# Side-chain swaps in an antibody against ThiS

The target was the thiamine biosynthesis protein ThiS from Streptomycetaceae.

Target sequence: MTSTVPTRRGPQEGPVRVSVNGEPRLVPPGLSLAALVADLTTASCGVAAALNEAVVPRGQWETTVLGDGDRVEVLTAVQGG

Starting antibody Fv, numbered sequentially along each chain: VH: QVQLVESGPEMRKPGESLKISCKTSGYNSALYYIAWVRQLPGKGLQWMGIIFSNGSYTRYHPSVQGHVTMSTDSSLTTAYLQWSSLKASDTGIYYCARLPLFSTNPFAFDSWGQGTLVTVSS VL: DIQLTQSPDSLAVSLGERATINCKSSQSLYDSFFGRNTLAWYQHKSGQPPKLLFFWASTRASGVSDRFSGSGSGTDFTLTIDNLQAEDVALYYCQHSDPLQWNFGQGTKLEIK

A model of the two together, with the target as the first chain:
Amino acid sequence: MTSTVPTRRGPQEGPVRVSVNGEPRLVPPGLSLAALVADLTTASCGVAAALNEAVVPRGQWETTVLGDGDRVEVLTAVQGG
Amino acid sequence: QVQLVESGPEMRKPGESLKISCKTSGYNSALYYIAWVRQLPGKGLQWMGIIFSNGSYTRYHPSVQGHVTMSTDSSLTTAYLQWSSLKASDTGIYYCARLPLFSTNPFAFDSWGQGTLVTVSS
Amino acid sequence: DIQLTQSPDSLAVSLGERATINCKSSQSLYDSFFGRNTLAWYQHKSGQPPKLLFFWASTRASGVSDRFSGSGSGTDFTLTIDNLQAEDVALYYCQHSDPLQWNFGQGTKLEIK
């Protein structure tokens, strides 16, 4: 009897290269946009995020996984200007 | 300021287990890596591996894969390096270092612990 | 795997003079996604932890004297220490700061002549 558990890649895969607000970052494989935003800012509202120039609705942040080469923009709402 | 404080010097015999620690403080982000870097007698610095602060990701240098285990605690402030069976060739100084996620130098180790001397001899 | 070779292995330089340490990689360290050379320099003094001097080849880390400079690109990199001081006696390491590997050069020992 052979048990196959191919559902997990080993921990030897390297971190992925992303940019966040124009700065290079090394994020672990599988990191969500929600986790990234939460660590970047403590604001609970007035925060928007875009991935590769496309706005990601807040309800999708938890299921949006960052991949190699992704560009993330996190914006805080401002009045005017 | 960011500080990394390692556990004190250790003396062991071959075959014994050991777990050393690296406690971080003064860092305002929960997302970072801890690297372990060693210096064996007569050798230069050797990267051993990295672990993400929440323990979700590890990567080991092939030369230590299977020989050591890295882990973190649930508070996300302490990283550990552990041997189940030490060898005399493990004698050396073990540094922890931080690889920040959100800083001005995101691809380099900007903060280091003071080093833990591990001596393994009969 | 990318190998880093430093030269010289050791050097002695008179106080007030210039020390030059070279680091050569087996492959280019230029990352086209970030537009950066992923090379760092560290100083390691006896009895102290390593100290970051430069990242991205030429960007100075906080608290590093302007007597130090980092330069180079691709496969050839240089650390220069002007107006050498006694406190600069140390081992110096280059490092490839890459997500897939963090290899160090073999180190260069700097002494006062």

Every structure and binding outcome here was a computed prediction, with no experimental measurement behind it.

## Step 1: heavy Y33->L, L99->I and S103->Y

Heavy Y33 lay against target P15 and L26 and hydrogen-bonded to the L26 backbone, while heavy L99 and S103 grazed target L26 and R25, respectively. The swaps were predicted to diminish binding, so the starting design remained the reference, the best so far. No reliable pose emerged, but leucine may have been too small to replace the ring.

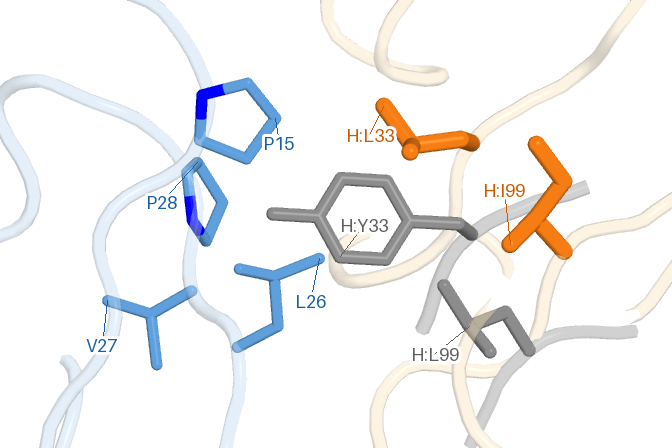
Heavy Y33->L and L99->I are shown near target P15 and L26, with old side chains gray, new ones orange and target residues blue. Dashes in these pictures mark polar contacts in a single prediction; the discussion ignores those that don't recur across predictions.

## Step 2: heavy L99->I and light P99->F

Heavy L99 skimmed target L26, and light P99 rested on target P15, R17 and L26. Predicted binding hardly moved, and the reference stayed. Heavy I99 made no lasting contact, while light F99 kept only target R17 and L26, suggesting that extra bulk offered little.

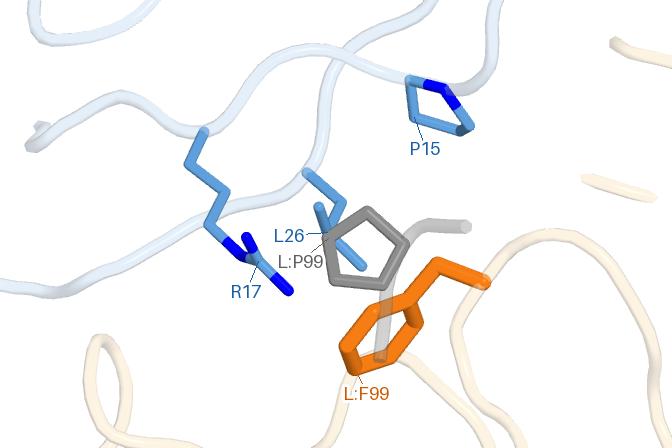
Light P99->F appears beside target P15, R17 and L26.

## Step 3: heavy S29->P and F52->Y

Heavy S29 hydrogen-bonded to target D39, and heavy F52 leaned on target P28. By the model, this variant was far less likely to bind than the reference. Its pose was too uncertain to explain why, although proline lacks serine's hydrogen-bond donors.

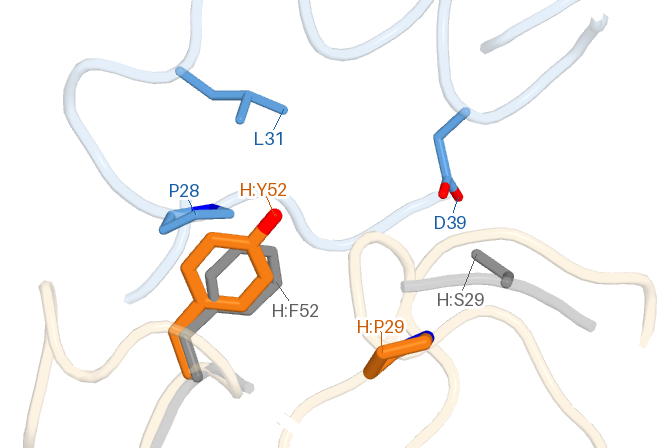
Heavy F52->Y and S29->P are overlaid on the earlier pose, near target P28 and D39.

## Step 4: heavy L31->F and Y33->F

Heavy L31 touched target D39, while heavy Y33 met target P15 and L26, bonding to the latter's backbone. The pair was predicted to boost binding and became the reference.

Heavy F31 added target A35 in the helix. Heavy F33 gave up the hydrogen bond but covered target P15, L26, V27 and P28. Broader nonpolar packing probably outweighed that loss and the loss of heavy L101's backbone bond to target R25.

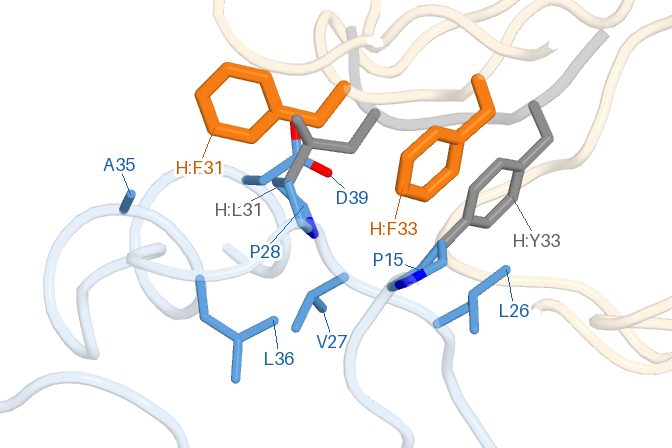
Heavy Y33->F and L31->F face target P15, L26 to P28, A35 and D39.

## Step 5: heavy S29->F, F33->L, Y57->F and T58->K

Heavy S29 bonded to target D39, and heavy F33 covered the target's P15 patch. Heavy Y57 bonded to the target E13 backbone amid nearby prolines; heavy T58 had no stable partner. This set was expected to hurt badly and was dropped.

The pose shifted, both hydrogen bonds vanished, and heavy L33 only brushed target P15. The smaller side chain plausibly left that patch underfilled.

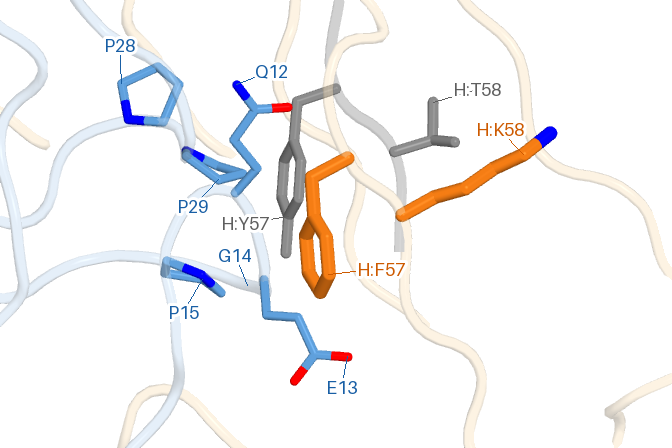
Heavy Y57->F and T58->K are drawn with target E13, P15 and P29.

## Step 6: heavy L101->P and T104->P, light P99->A

Heavy L101 touched target V27, heavy T104 had no steady contact, and light P99 met target P15, R17 and L26. The result was expected to be a stronger binder, and all three swaps entered the reference.

Heavy P101 made a backbone hydrogen bond to target R25, and heavy P106 gained target R25 and L26. Heavy P104 found no partner, light A99 made only glancing contacts, and heavy F102 lost target L36 and D39. The prolines may have stiffened CDR-H3 in a shape suited to the target strand.

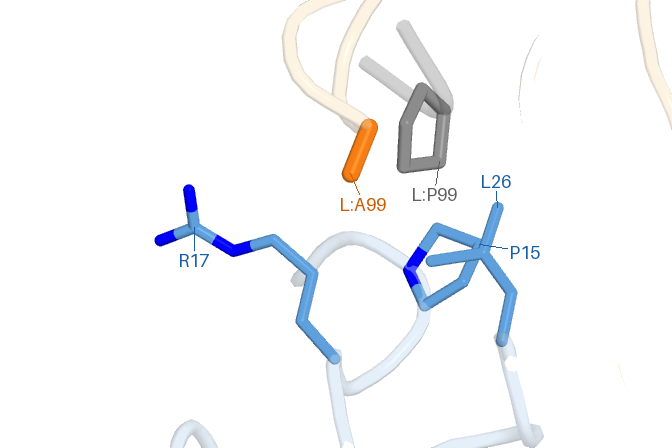
Light P99->A sits by target P15, R17 and L26.

## Step 7: heavy Y57->H, F102->L and S103->K

Heavy Y57 spanned target Q12 to P15, P28 and P29. Heavy F102 met target R25 and L40, and heavy S103 bonded to target E23. The model rated the variant less likely to bind than the reference.

Heavy K103 formed a salt bridge with target E23, but heavy H57 covered less and heavy L102 disengaged. The charge pair apparently could not repay the lost packing.

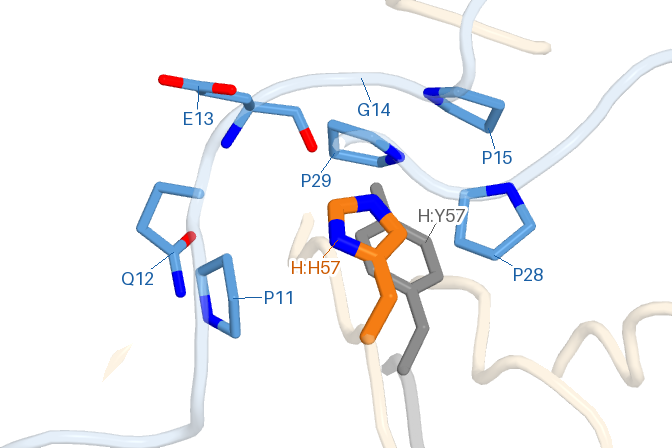
Heavy Y57->H is shown among target E13, P15, P28 and P29.

## Step 8: heavy S29->Y and P106->V

Heavy S29 bonded to target D39, while heavy P106 ran along target P24 to L26. A weaker binder was expected, so the reference held. Heavy Y29 lost the bond and heavy V106 lost target L26, though neither loss could be singled out as the cause.

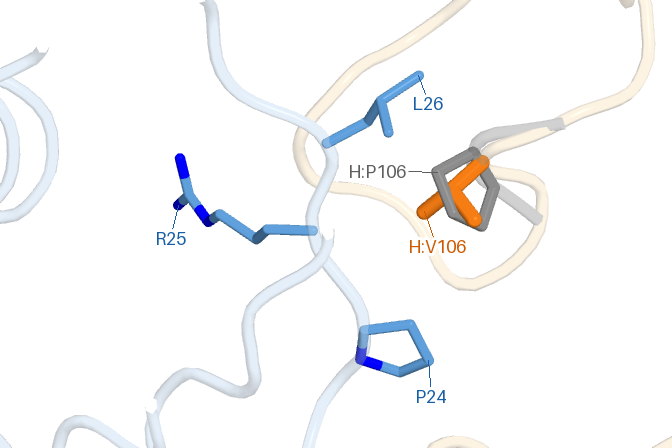
Heavy P106->V lies alongside target P24, R25 and L26.

## Step 9: heavy S103->F and light F34->W

Heavy S103 hydrogen-bonded to target E23, and light F34 contacted target R17 and P24. These swaps were expected to hurt and were set aside.

Heavy F103 added target P24 and light W34 added target L26, but the hydrogen bond disappeared and heavy F102 left target L40. The larger rings perhaps disturbed an existing fit.

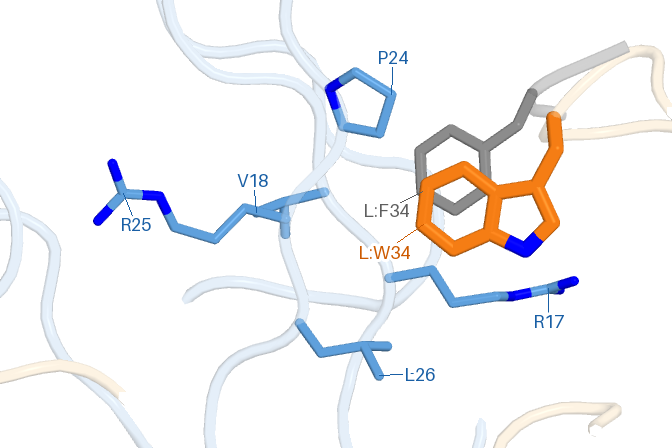
Light F34->W appears with target R17, P24 and L26.

## Step 10: heavy I50->L, P101->S and P106->V

Heavy I50 touched target P15, heavy P101 bonded to target R25, and heavy P106 lined target P24 to L26. Predicted binding was about level, leaving the reference in place.

Heavy L50 loosened, and heavy V106 again lost target L26. Heavy S101 kept the backbone bond and heavy F31 gained target L36, which may have compensated.

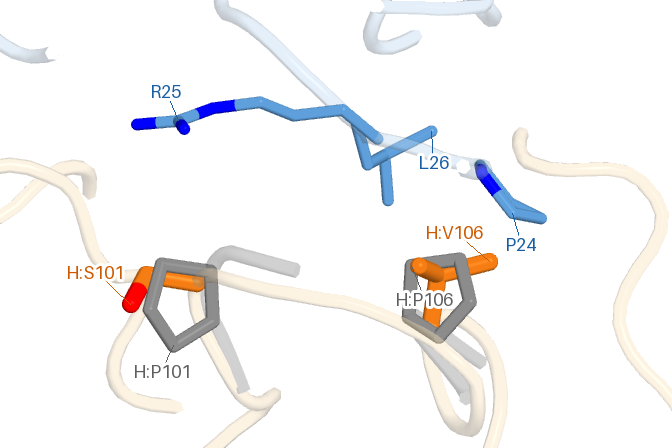
Heavy P106->V and P101->S are drawn beside target P24 to L26.

## Step 11: heavy S29->R and light L100->I

Heavy S29 bonded to target D39, and light L100 grazed target G14. The swaps were expected neither to help nor to hurt, and were not kept. Heavy R29 bonded to the backbone of target D39 and L40, probably an even trade, while light I100 had no lasting contact.

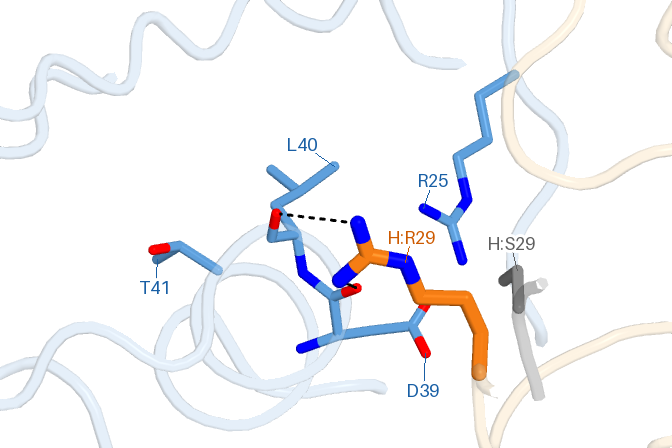
Heavy S29->R is shown near target D39 and L40.

## Step 12: heavy F31->E, F33->I and R59->I

Heavy F31 met target L31, A35 and D39, heavy F33 covered the target's P15 patch, and heavy R59 bonded to the target Q12 backbone. The trio was predicted to diminish binding sharply against the reference. No dependable pose resulted; repulsion between heavy E31 and target D39 was one possible cause, the lost rings another.

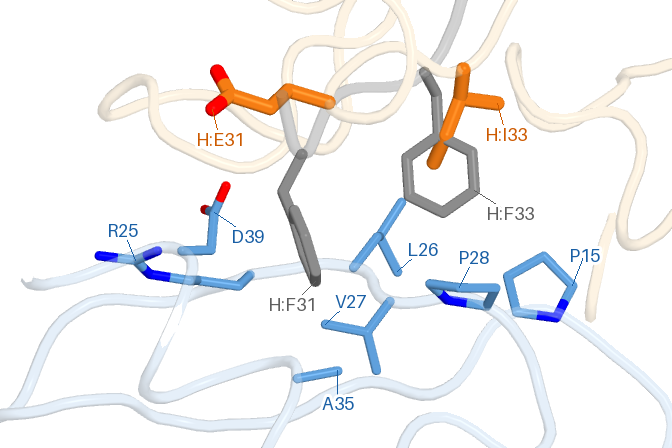
Heavy F31->E and F33->I appear with target P15, L26 and D39.

## Step 13: heavy F33->H, S56->D and F102->I

Heavy F33 rested on target P15 and L26 to P28, heavy S56 had no steady partner, and heavy F102 touched target R25 and L40. A much weaker binder than the reference was expected.

In a shifted pose, heavy H33 bonded to the target L26 backbone but lost its packing, and heavy I102 merely skimmed target R25. The patch seemed to reward nonpolar coverage over hydrogen bonding.

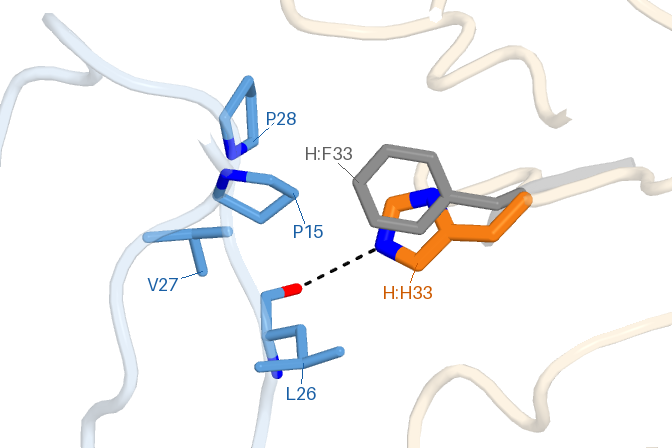
Heavy F33->H faces target P15 and L26 to P28.

## Step 14: heavy S29->R and F31->Y, light F33->H and W102->I

Both heavy residues contacted target D39. Light F33 spread over target R17, V18, S19, G69 and R71, and light W102 touched target P15. By the model, binding became far less likely, and the reference stood.

Light H33 retained only target R17, light I102 disengaged, and heavy Y31 lost target L31. Shrinking the light chain's aromatic footprint probably contributed.

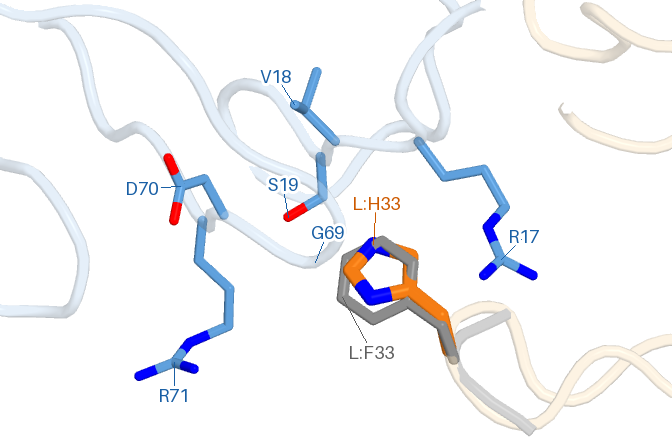
Light F33->H is drawn with target R17 to S19, G69 and R71.

## Step 15: heavy S29->Y, F102->R and F107->Y

Heavy S29 bonded to target D39, heavy F102 met target R25 and L40, and heavy F107 met target R17 and L26. The model found this variant about as likely to bind, so the reference was unchanged.

Heavy R102 formed a salt bridge with target D39 but approached the like-charged target R25. Heavy Y29 lost its bond and heavy Y107 lost target R17. Gains and costs may have cancelled.

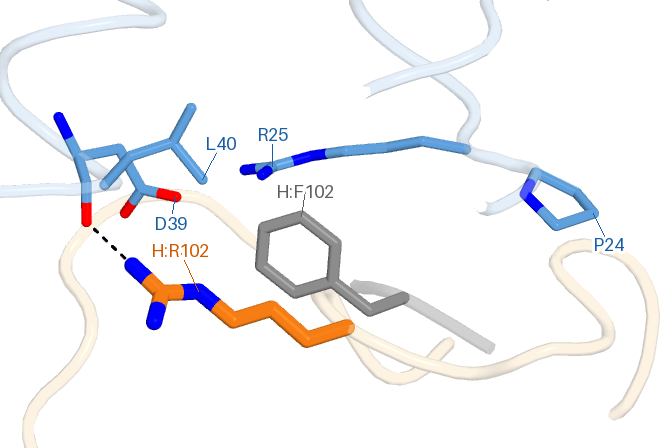
Heavy F102->R sits near target R25, D39 and L40.

## Step 16: heavy A30->W and F31->H, light F33->R

Heavy A30 made a backbone bond to target D39, heavy F31 lay against the same helix, and light F33 covered target R17 and its surroundings. The swaps were expected to hurt greatly and were discarded.

Heavy W30 kept the bond, while heavy H31 traded packing for hydrogen bonds. Light R33 formed a salt bridge with target D68 but sat near target R17. Repulsion and reduced packing likely dominated.

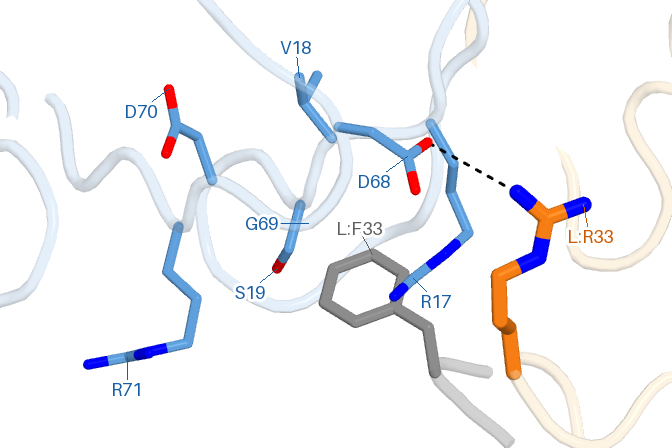
Light F33->R is shown with target R17, D68 and R71.

## Step 17: heavy I50->T and R59->H

Heavy I50 touched target P15, and heavy R59 bonded to the target Q12 backbone. The pair was predicted to diminish binding relative to the reference. Neither replacement held a contact, and heavy Y57 lost target E13 and P28, suggesting that these CDR-H2 residues worked together.

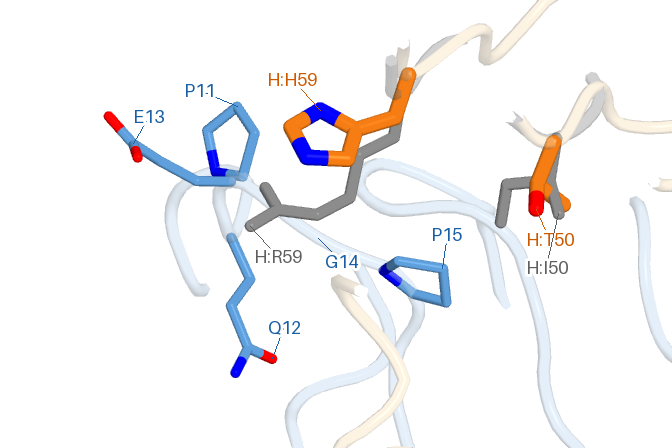
Heavy R59->H and I50->T appear beside target P11 to P15.

## Step 18: heavy A30->P, F31->L and F52->L, light L100->Q

Heavy A30 bonded to target D39, heavy F31 met target L31, A35 and D39, and heavy F52 touched target P28. Light L100 grazed target G14. This combination was expected to help and became the reference.

Light Q100 hydrogen-bonded to the target G14 backbone. The new heavy leucines kept target L31, D39 and P28, although heavy P30 lost its bond. The added polar contact and a stiffer CDR-H1 may have contributed.

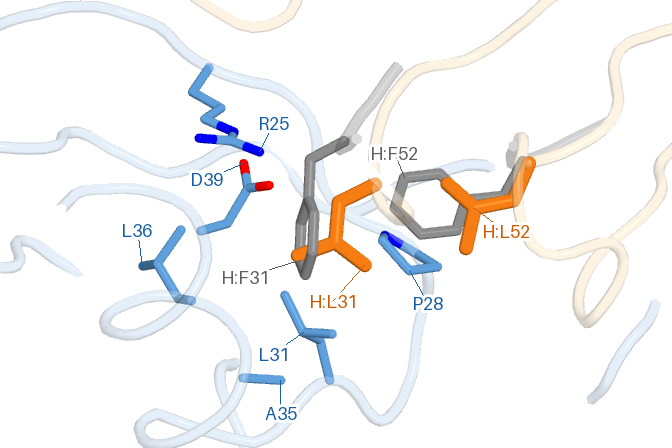
Heavy F31->L and F52->L are drawn with target P28, L31 and D39.

## The final design

The step 18 design was the best overall, expected to be a far stronger binder than the start, and its interface was modelled with confidence. It carried heavy A30->P, Y33->F, F52->L, L101->P and T104->P, plus light P99->A and L100->Q. Heavy position 31 had returned to leucine.

Final sequence: VH: QVQLVESGPEMRKPGESLKISCKTSGYNSPLYFIAWVRQLPGKGLQWMGIILSNGSYTRYHPSVQGHVTMSTDSSLTTAYLQWSSLKASDTGIYYCARLPPFSPNPFAFDSWGQGTLVTVSS VL: DIQLTQSPDSLAVSLGERATINCKSSQSLYDSFFGRNTLAWYQHKSGQPPKLLFFWASTRASGVSDRFSGSGSGTDFTLTIDNLQAEDVALYYCQHSDAQQWNFGQGTKLEIK

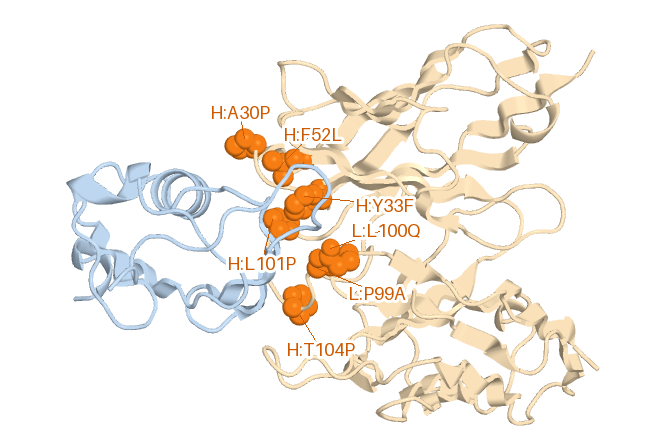
The final complex shows the target in pale blue, the binder in pale orange and side chains differing from the start as orange spheres.

## What this target wants from a binder

Swaps always came in groups, so individual preferences remained inferences. The predictions favored phenylalanine at heavy 33, over target P15 and L26 to P28, and at light 33 and 34, around target R17. They also favored a nonpolar heavy 31 against the helix and a proline-rich CDR-H3 along target P24 to L26, with heavy F102 and F107 packing nearby.

The favored polar contacts joined heavy R59, heavy Y57 and light Q100 to the backbone of target Q12, E13 and G14, respectively. Light D31 paired with target R17, and heavy S29 and S103 with target D39 and E23.

The predictions disfavored sets that put leucine, isoleucine or histidine at heavy 33, placed polar residues at heavy 31 or light 33, or gave up broad packing for a salt bridge.